# Side-chain preferences of an antibody Fv against a Planococcus NTF2 family protein

## The starting interface

The starting design is an antibody Fv whose heavy and light chains lie across a largely helical surface of a nuclear transport factor 2 (NTF2) family protein from Planococcus. None of these binders has been made or assayed, and all structures and effects on binding are predictions.

Target sequence: MANVNSEKFFKEMNVAFVIGDLDFIEKHIADDVVWKMEGEETIEGKQQFLDYVGSMDSDHDVKVTIDHVRSDGLHATVTGKMTIDDKKGLVKSYSYQDIYEMDREEAGKIVSLTSTTQEES

Starting design: VH: QVQLVQSGAEVKKPGSSVKVSCKASGGTSSSFLFSWVRQAPGQGLEYLGYIISEFGSTNYNEKFKGRVTITADKSTSTAYMELSSLRSEDTAVYYCARYDLSDYLMGNYKAVWGQGTMVTVSS VL: DVVMTQSPLSLPVTLGQPASISCRSSQSRNAHTLKRYLNWFQQRPGQSPRRLIYKASNRDSGVPDRFSGSGSGTDFTLKISRVEAEDVGVYYCMQHLRHPETFGQGTKLEIK

Folding the sequences together gives this model.
């Protein structure tokens, strides 16, 4: 793992969310991290962040893809698509955007994550 | 139907190294996680580590850190596990497993296991 | 490392009767989330391991419905409602909440 908050790092972080790799996530989030999700209560603190990720449940088939990753080291944006298949014939598509704030440009920890989604029609 | 085929059995002397291969057949180009597990004769399963082929990112069981190296070749859909400084207690069947991370499916990663490779370390 | 403790380690069962295998985790931190990371594997004699259950209670594709998983916190159970001859083998629980991933000792199921 490079010490730079690179596009590769944010792609790896995205995979860590998908697979629920709590050790990787815990290593790279600040103790006072904040996760803001549109339409949901804000998650504050490392433990609450990890609890949320570890408690994610998907009885549906969820496909997550990345369209774009941009990082300047302190801020990064990840955008992509999310398709949710309820396995009963209903498939819904969403676009998402995750905006990361880091505490430093290299070997940093995430201090803020802002996530938005929009159903595509 | 995806199938993992591992390289053949090996007999090694203490102090040498072994490299086991694990090739996926019939798969599409995708992001995969290849993990390695071993089983000493009459014993349970023991985890060695994994690689995410897309990034080359690895995670090793600390018990084997420094002796185990896991690599992948995306172009041939093949993962490798190399164990160095072999000891008699490294005698085991070594299994690979591949988890399909294509499209980053949450919570249900389809897994395929190789047939196992017997590695015998004897003086 | 997280220790996964299985009980019993040897399980002789009469054909058609139920079987139950327990698995307990030493992990206390984030233990309420362990359910998402709890797998059960079957290993038949001479074969590679096969995943039966993921996320503590979800059957993998092709696994008969006589297999079920349950549990929460640090305590989990695999049940077979009616044991068949093909169920002979060793069953392992496994956690992947914390690295390294760890397996239970295994439970050898035999037909008596």
């Amino acid at each position: 793992m490079a010490n730079v908050n690179s596009e590769k790092f944010f792609k790896e972080m995205n995979v860590a969310f998908v697979i629920g790799d709590l050790d990787f996530i815990e290593k790279h989030i600040a103790d006072d991290v904040v996760w803001k999700m549109e339409g949901e209560e804000t998650i504050e603190g490392k433990q609450q962040f990890l609890d949320y990720v570890g408690s994610m449940d998907s009885d549906h088939d969820v496909k997550v893809t990345i369209d774009h990753v941009r990082s300047d080291g302190l801020h990064a944006t990840v955008t992509g698509k999310m398709t949710i298949d309820d396995k009963k014939g209903l498939v819904k598509s969403y676009s998402y955007q995750d905006i990361y704030e880091m505490d430093r440009e290299e070997a940093g920890k995430i201090v803020s994550l802002t996530s938005t989604t929009q159903e595509e029609s | 139907q995806v199938q993992l085929v591992q390289s053949g059995a090996e007999v090694k002397k203490p102090g040498s190294s072994v490299k086991v291969s694990c090739k996926a057949s019939g798969g599409t180009s995708s992001s995969f996680l290849f993990s390695w597990v071993r089983q000493a004769p009459g014993q349970g399963l023991e985890y060695l580590g994994y690689i995410i082929s897309e990034f080359g990112s690895t995670n090793y069981n600390e018990k084997f850190k420094g002796r185990v190296t896991i690599t992948a070749d995306k172009s041939t859909s093949t993962a490798y596990m190399e164990l160095s400084s072999l000891r008699s207690e490294d005698t085991a069947v070594y299994y690979c497993a591949r988890y399909d991370l294509s499209d980053y499916l949450m919570g249900n990663y389809k897994a395929v296991w190789g047939q196992g490779t017997m590695v015998t370390v004897s003086s | 490392d997280v220790v996964m403790t299985q009980s019993p380690l040897s399980l002789p069962v009469t054909l058609g009767q139920p079987a139950s295998i327990s698995c307990r985790s030493s992990q206390s931190r984030n233990a309420h989330t362990l359910k998402r990371y709890l797998n059960w594997f079957q290993q038949r004699p001479g074969q590679s391991p096969r995943r039966l259950i993921y996320k503590a209670s979800n059957r993998d594709s092709g696994v008969p419905d006589r297999f079920s998983g349950s549990g929460s916190g640090t305590d989990f159970t695999l049940k077979i409602s009616r044991v068949e001859a093909e169920d002979v083998g060793v069953y392992y629980c496994m956690q992947h909440l914390r690295h390294p991933e760890t397996f239970g000792q295994g439970t050898k199921l035999e037909i008596k």

Binder residues carry the prefix H: or L: for the heavy or light chain, and target residues carry none. Numbering runs sequentially along each chain and follows no antibody scheme.

In CDR-H2, H:F55 rests on the target helix bearing K11, E12 and V15, while H:S57 and H:Y50 hydrogen bond to E12 and D21, respectively. CDR-H3 covers the hydrophobic residues V18, I19, M56 and V62. CDR-L1 follows the helix containing D51 and G54, L:K55 of CDR-L2 pairs with D57, and CDR-L3 meets L22 and the acidic cluster of D21, D23 and E26. Each mutant is compared with the baseline, meaning the best design up to that point, which is initially the starting design.

## CDR-H2 and the charged contacts of the CDR3 loops

The mutant H:F55R + L:Y37H is computed to be strongly unfavorable. In the baseline, H:F55 lies against K11, E12 and V15, and its backbone hydrogen bonds to K8. L:Y37 covers G20 and L22 and hydrogen bonds to the G20 backbone. The mutant cannot be placed reliably on the target, so its contacts are unknown, and this comparison cannot divide the loss between the swaps.

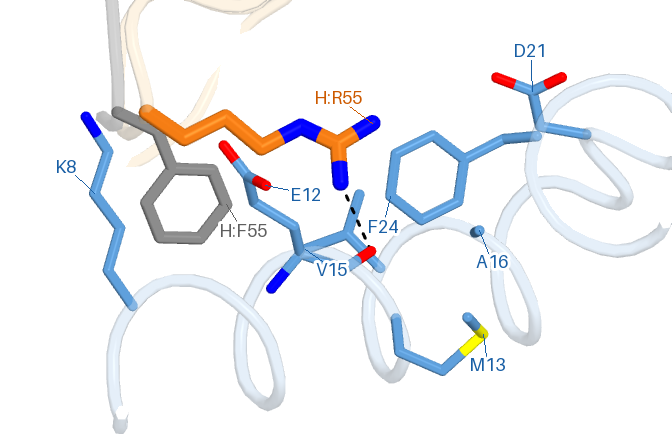
H:F55R near target residues K8, E12, V15 and D21, with the old side chain in gray, the new one in orange and the target in blue. Dashes in these pictures mark polar contacts in a single prediction; only those that persist from model to model count as bonds in the text.

With H:D103W + L:H99K, predicted binding is reduced. H:D103 originally forms a salt bridge with K63, which a neutral indole cannot reproduce. L:H99 hydrogen bonds to D21 and meets D23 through both packing and a backbone hydrogen bond. Lysine would complement those acids in charge, but it lacks the compact shape of the imidazole. The binding geometry is again uncertain, and either swap could be responsible.

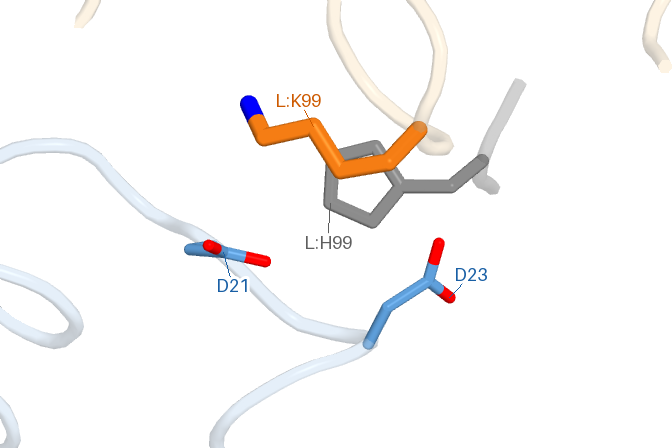
L:H99K beside target residues D21 and D23.

H:F55R on its own is strongly disfavored by the calculation. No dependable bound arrangement emerges even with L:Y37 intact, so the heavy-chain swap is sufficient for a large loss. Phenylalanine offers a flat, nonpolar face to V15 and the aliphatic stems of K11 and E12, a role for which a charged guanidinium group is probably ill suited.

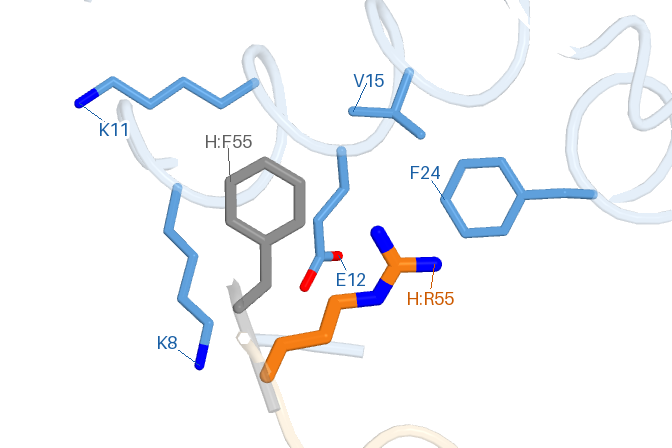
H:F55R with target residues K8, K11, E12, V15 and F24.

For H:F55K, predicted binding is also greatly reduced, and the position of the Fv remains unresolved. Lysine, like arginine, could in principle pair with E12, but it would also bring positive charge toward K8 and K11. Both results are consistent with lost ring packing, charge repulsion or a combination, and the baseline keeps H:F55.

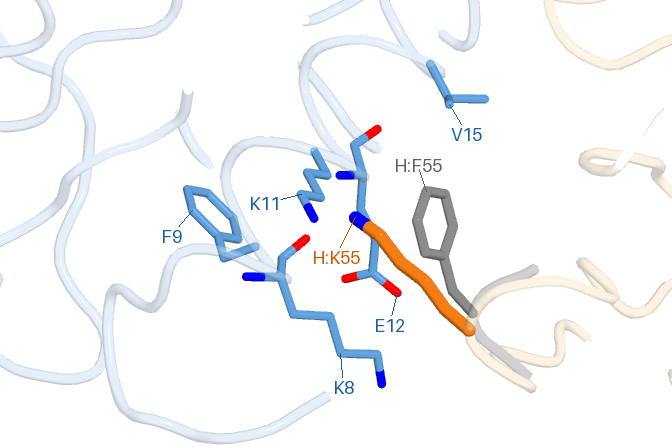
H:F55K laid onto the pose of the earlier design, with target residues K8, F9, K11, E12 and V15.

H:I52M leaves predicted binding essentially unchanged. Isoleucine only grazes V15, whereas the longer methionine settles against it, and elsewhere L:K55 gains contact with S58. The added packing may be offset by the cost of ordering a more flexible side chain. The swap is not carried forward.

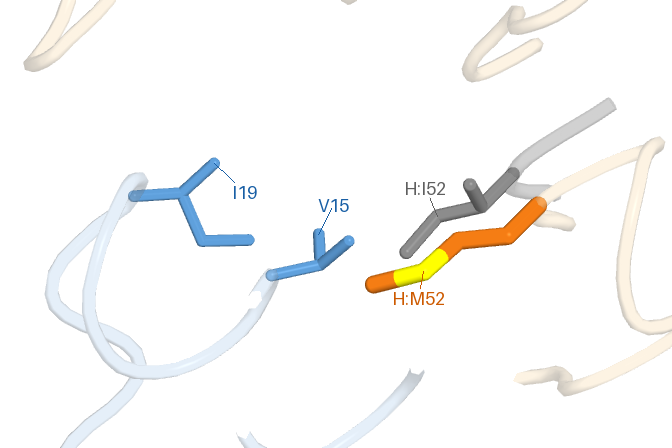
H:I52M next to target residues V15 and I19.

## CDR-H3 and CDR-L1 around V18 and G54

The calculation disfavors H:G107V + L:R36Q. At H:107, glycine's marginal contact with V18 becomes an equally marginal contact of valine with V18 and I19. L:R36 hydrogen bonds to the backbone of V18 and V53, whereas glutamine makes neither bond and lies against S58. The packing of H:Y104 on V18 and the bond from L:N30 to D51 also disappear. The lost backbone bonds are a plausible cause, although replacing a glycine could also strain CDR-H3.

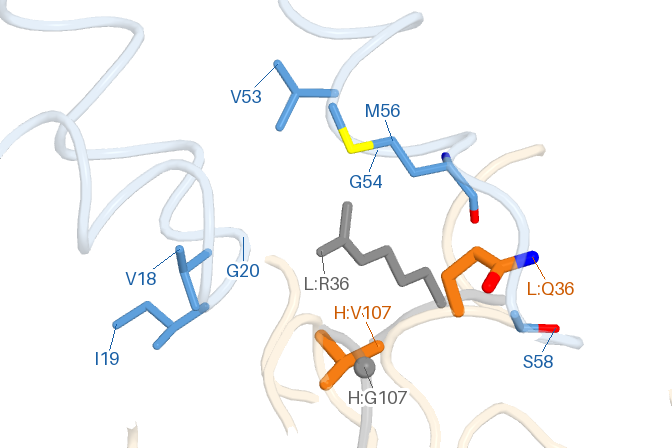
L:R36Q and H:G107V among target residues V18, I19, V53, G54 and S58.

H:L101Y is computed to be about neutral. Leucine sits at the fringe of V15 and I19, and the larger tyrosine makes fuller contact with V15, but H:Y104 loses its packing on V18. One hydrophobic contact appears to be traded for another, and the baseline retains leucine.

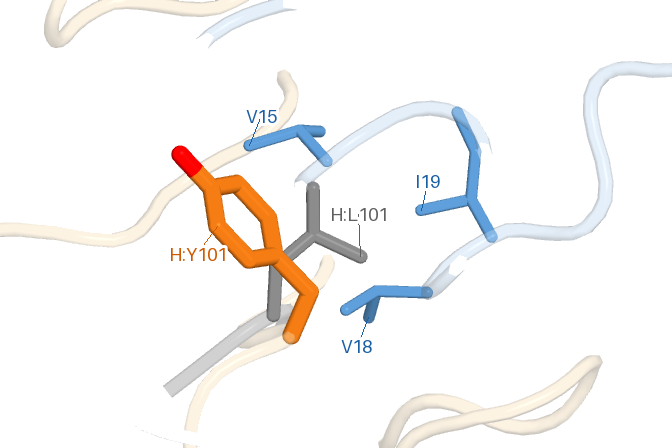
H:L101Y with target residues V15, V18 and I19.

Predicted binding is likewise about the same for L:H32Y. Both residues hydrogen bond to D51, and tyrosine also packs against it, while L:R36 gains packing on M56 and a bond to its backbone. Either polar ring seems adequate for D51. The extra contacts bring no clear computed benefit, so histidine stays.

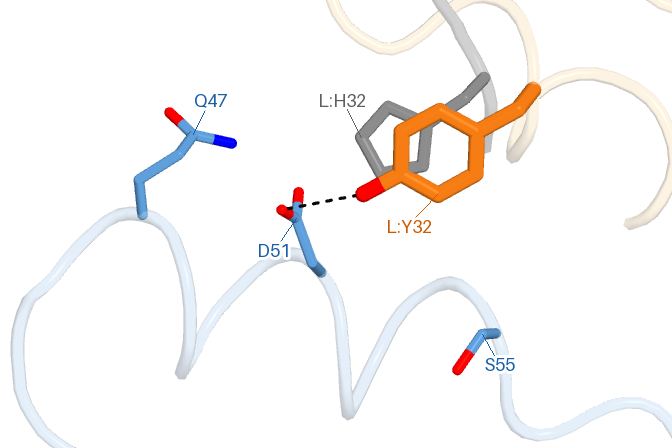
L:H32Y facing target residues Q47, D51 and S55.

The swap L:R36K is computed to be unfavorable. Lysine keeps the bond to the V53 backbone and lies along M56 and S58, but it no longer bonds to V18. The bonds from L:Y37 to G20 and from L:N30 to D51 are lost as well, although L:R29 gains one to Q47. Positive charge alone is thus insufficient at L:36. The placement of hydrogen-bond donors, and its effect on the neighboring loop residues, probably matters more.

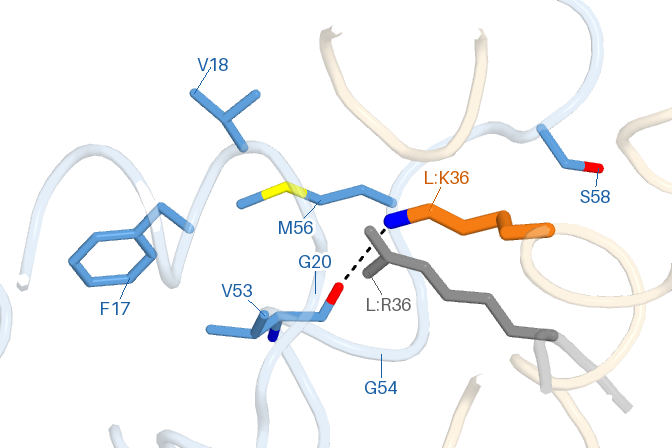
L:R36K amid target residues V18, G20, V53, M56 and S58.

L:T33L is favored by the calculation and becomes the new baseline. Threonine and leucine both rest on G54, while the hydrogen bond of L:N30 moves from D51 to Q47. Because glycine has no side chain, it leaves an exposed patch of helix that the larger, nonpolar leucine may cover more completely.

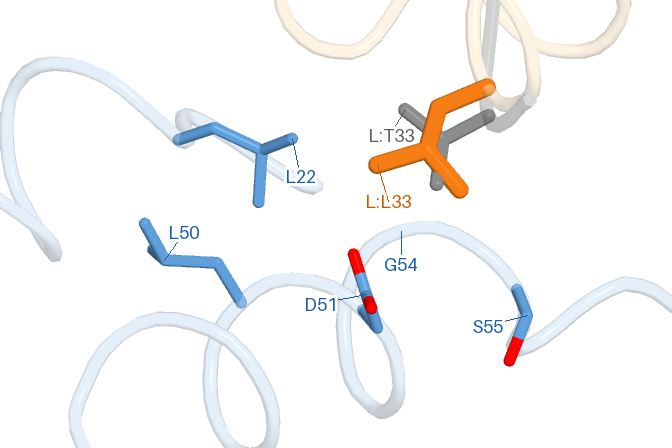
L:T33L with target residues L22, L50, D51, G54 and S55.

Against this baseline, L:L33G + L:H99Y reduces predicted binding. Glycine gives up the contact with G54. Tyrosine still packs against D21, but lacks the hydrogen bonds that L:H99 makes to D21 and D23. The light chain also loses its bonds to Q47 and D51 and its salt bridge with D57, while acquiring contacts with S55, H60 and D61. Both swaps remove plausible anchors, so neither can be singled out, and neither is kept.

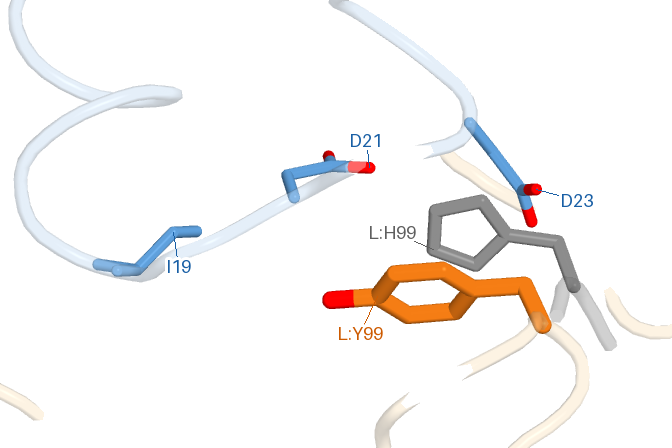
L:H99Y near target residues I19, D21 and D23.

H:Y109L improves predicted binding and joins L:T33L in the baseline. Both side chains pack against I19. Elsewhere, L:L33 adds contact with D51, and L:R98 loses its salt bridge with E26. A compact aliphatic residue may fit beside I19 more easily than a phenol, but the contacts alone do not clearly explain the gain.

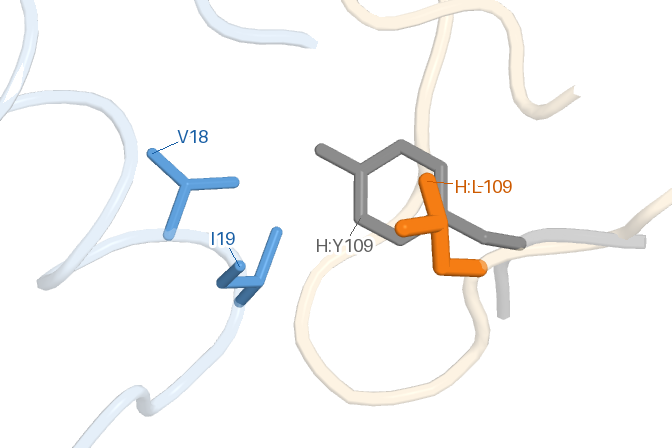
H:Y109L beside target residues V18 and I19.

## Polar positions in CDR-L1 and CDR-H2

The charge reversal L:R29E has no appreciable effect on predicted binding. Arginine forms a salt bridge with E26, whereas glutamate finds no persistent partner, and L:L33 loses its contact with D51. The bridge therefore seems to contribute little, as is common for ion pairs exposed to solvent. The baseline retains arginine.

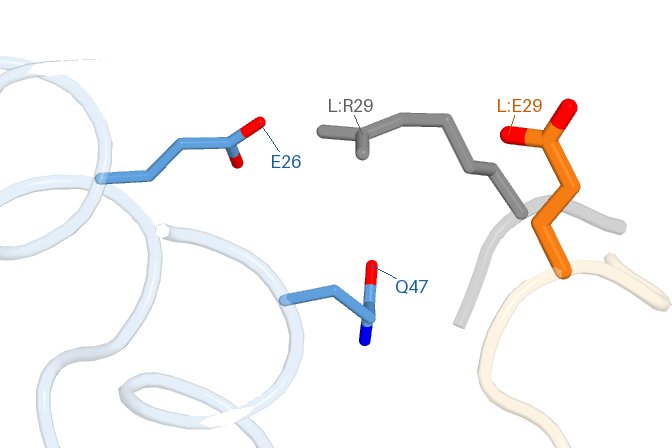
L:R29E with target residues E26 and Q47.

H:E54D + L:R36N is computed to be favorable, and both swaps are carried forward. Neither acid at H:54 engages the target consistently. In the baseline for this comparison, L:R36 rests on G54 and bonds to the M56 backbone, in place of its initial bonds to V18 and V53. The shorter asparagine bonds to the backbone of G54, and L:K55 takes up a bond to that of M56. A small amide may suit this setting, but an indirect effect of H:E54D cannot be excluded. The glutamine and lysine mutants have a different background, so they offer no direct comparison.

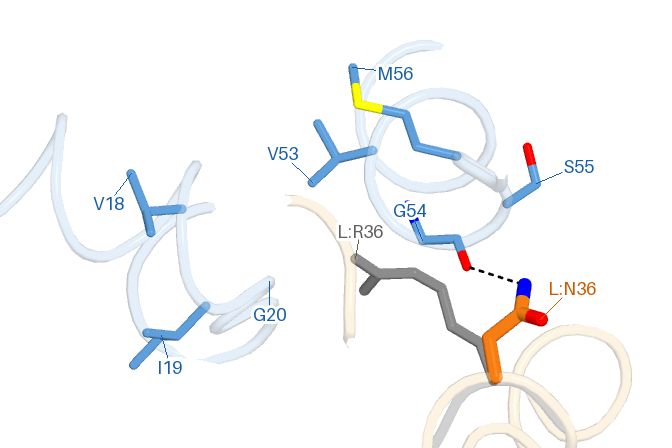
L:R36N among target residues V18, G20, V53, G54 and M56.

## The interface as a whole

The best design of the series carries H:E54D + H:Y109L + L:T33L + L:R36N. Its predicted binding is greatly improved over the start, and its interface is modelled with confidence.

Final design: VH: QVQLVQSGAEVKKPGSSVKVSCKASGGTSSSFLFSWVRQAPGQGLEYLGYIISDFGSTNYNEKFKGRVTITADKSTSTAYMELSSLRSEDTAVYYCARYDLSDYLMGNLKAVWGQGTMVTVSS VL: DVVMTQSPLSLPVTLGQPASISCRSSQSRNAHLLKNYLNWFQQRPGQSPRRLIYKASNRDSGVPDRFSGSGSGTDFTLKISRVEAEDVGVYYCMQHLRHPETFGQGTKLEIK

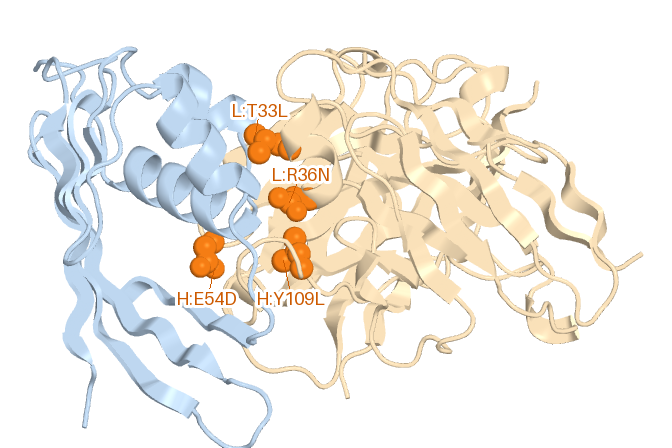
The whole final complex, with the target in pale blue, the binder in pale orange and the side chains that differ from the start as orange spheres.

The predictions favor nonpolar cover of the target's helices, bordered by well-placed hydrogen bonds. On the heavy chain, the clearest preference is for phenylalanine over a basic residue at H:55, against K8, K11 and E12. In the final model, H:I52 and H:L101 cover V15, while H:Y104, H:L105 and H:M106 span V18, I19, M56, V62 and V64, although that trio is never varied. Leucine is preferred to tyrosine at H:109, even though it is not among the final model's main contacts.

On the light chain, the calculation favors leucine at L:33 over G54, and accepts either histidine or tyrosine at L:32 as a partner for D51. Asparagine at L:36, bonded to the target backbone, is favored in combination with H:E54D. L:Y37 at G20, L:H99 at D21 and D23, and H:D103 at K63 appear worth preserving, though the evidence for each comes only from paired swaps.

The predictions argue against arginine or lysine at H:55, against treating lysine as equivalent to arginine at L:36, and against removing the L:33 side chain while placing tyrosine at L:99. Longer or bulkier residues beside V15, at H:52 or H:101, offer no computed advantage, and the salt bridge from L:R29 to E26 appears dispensable.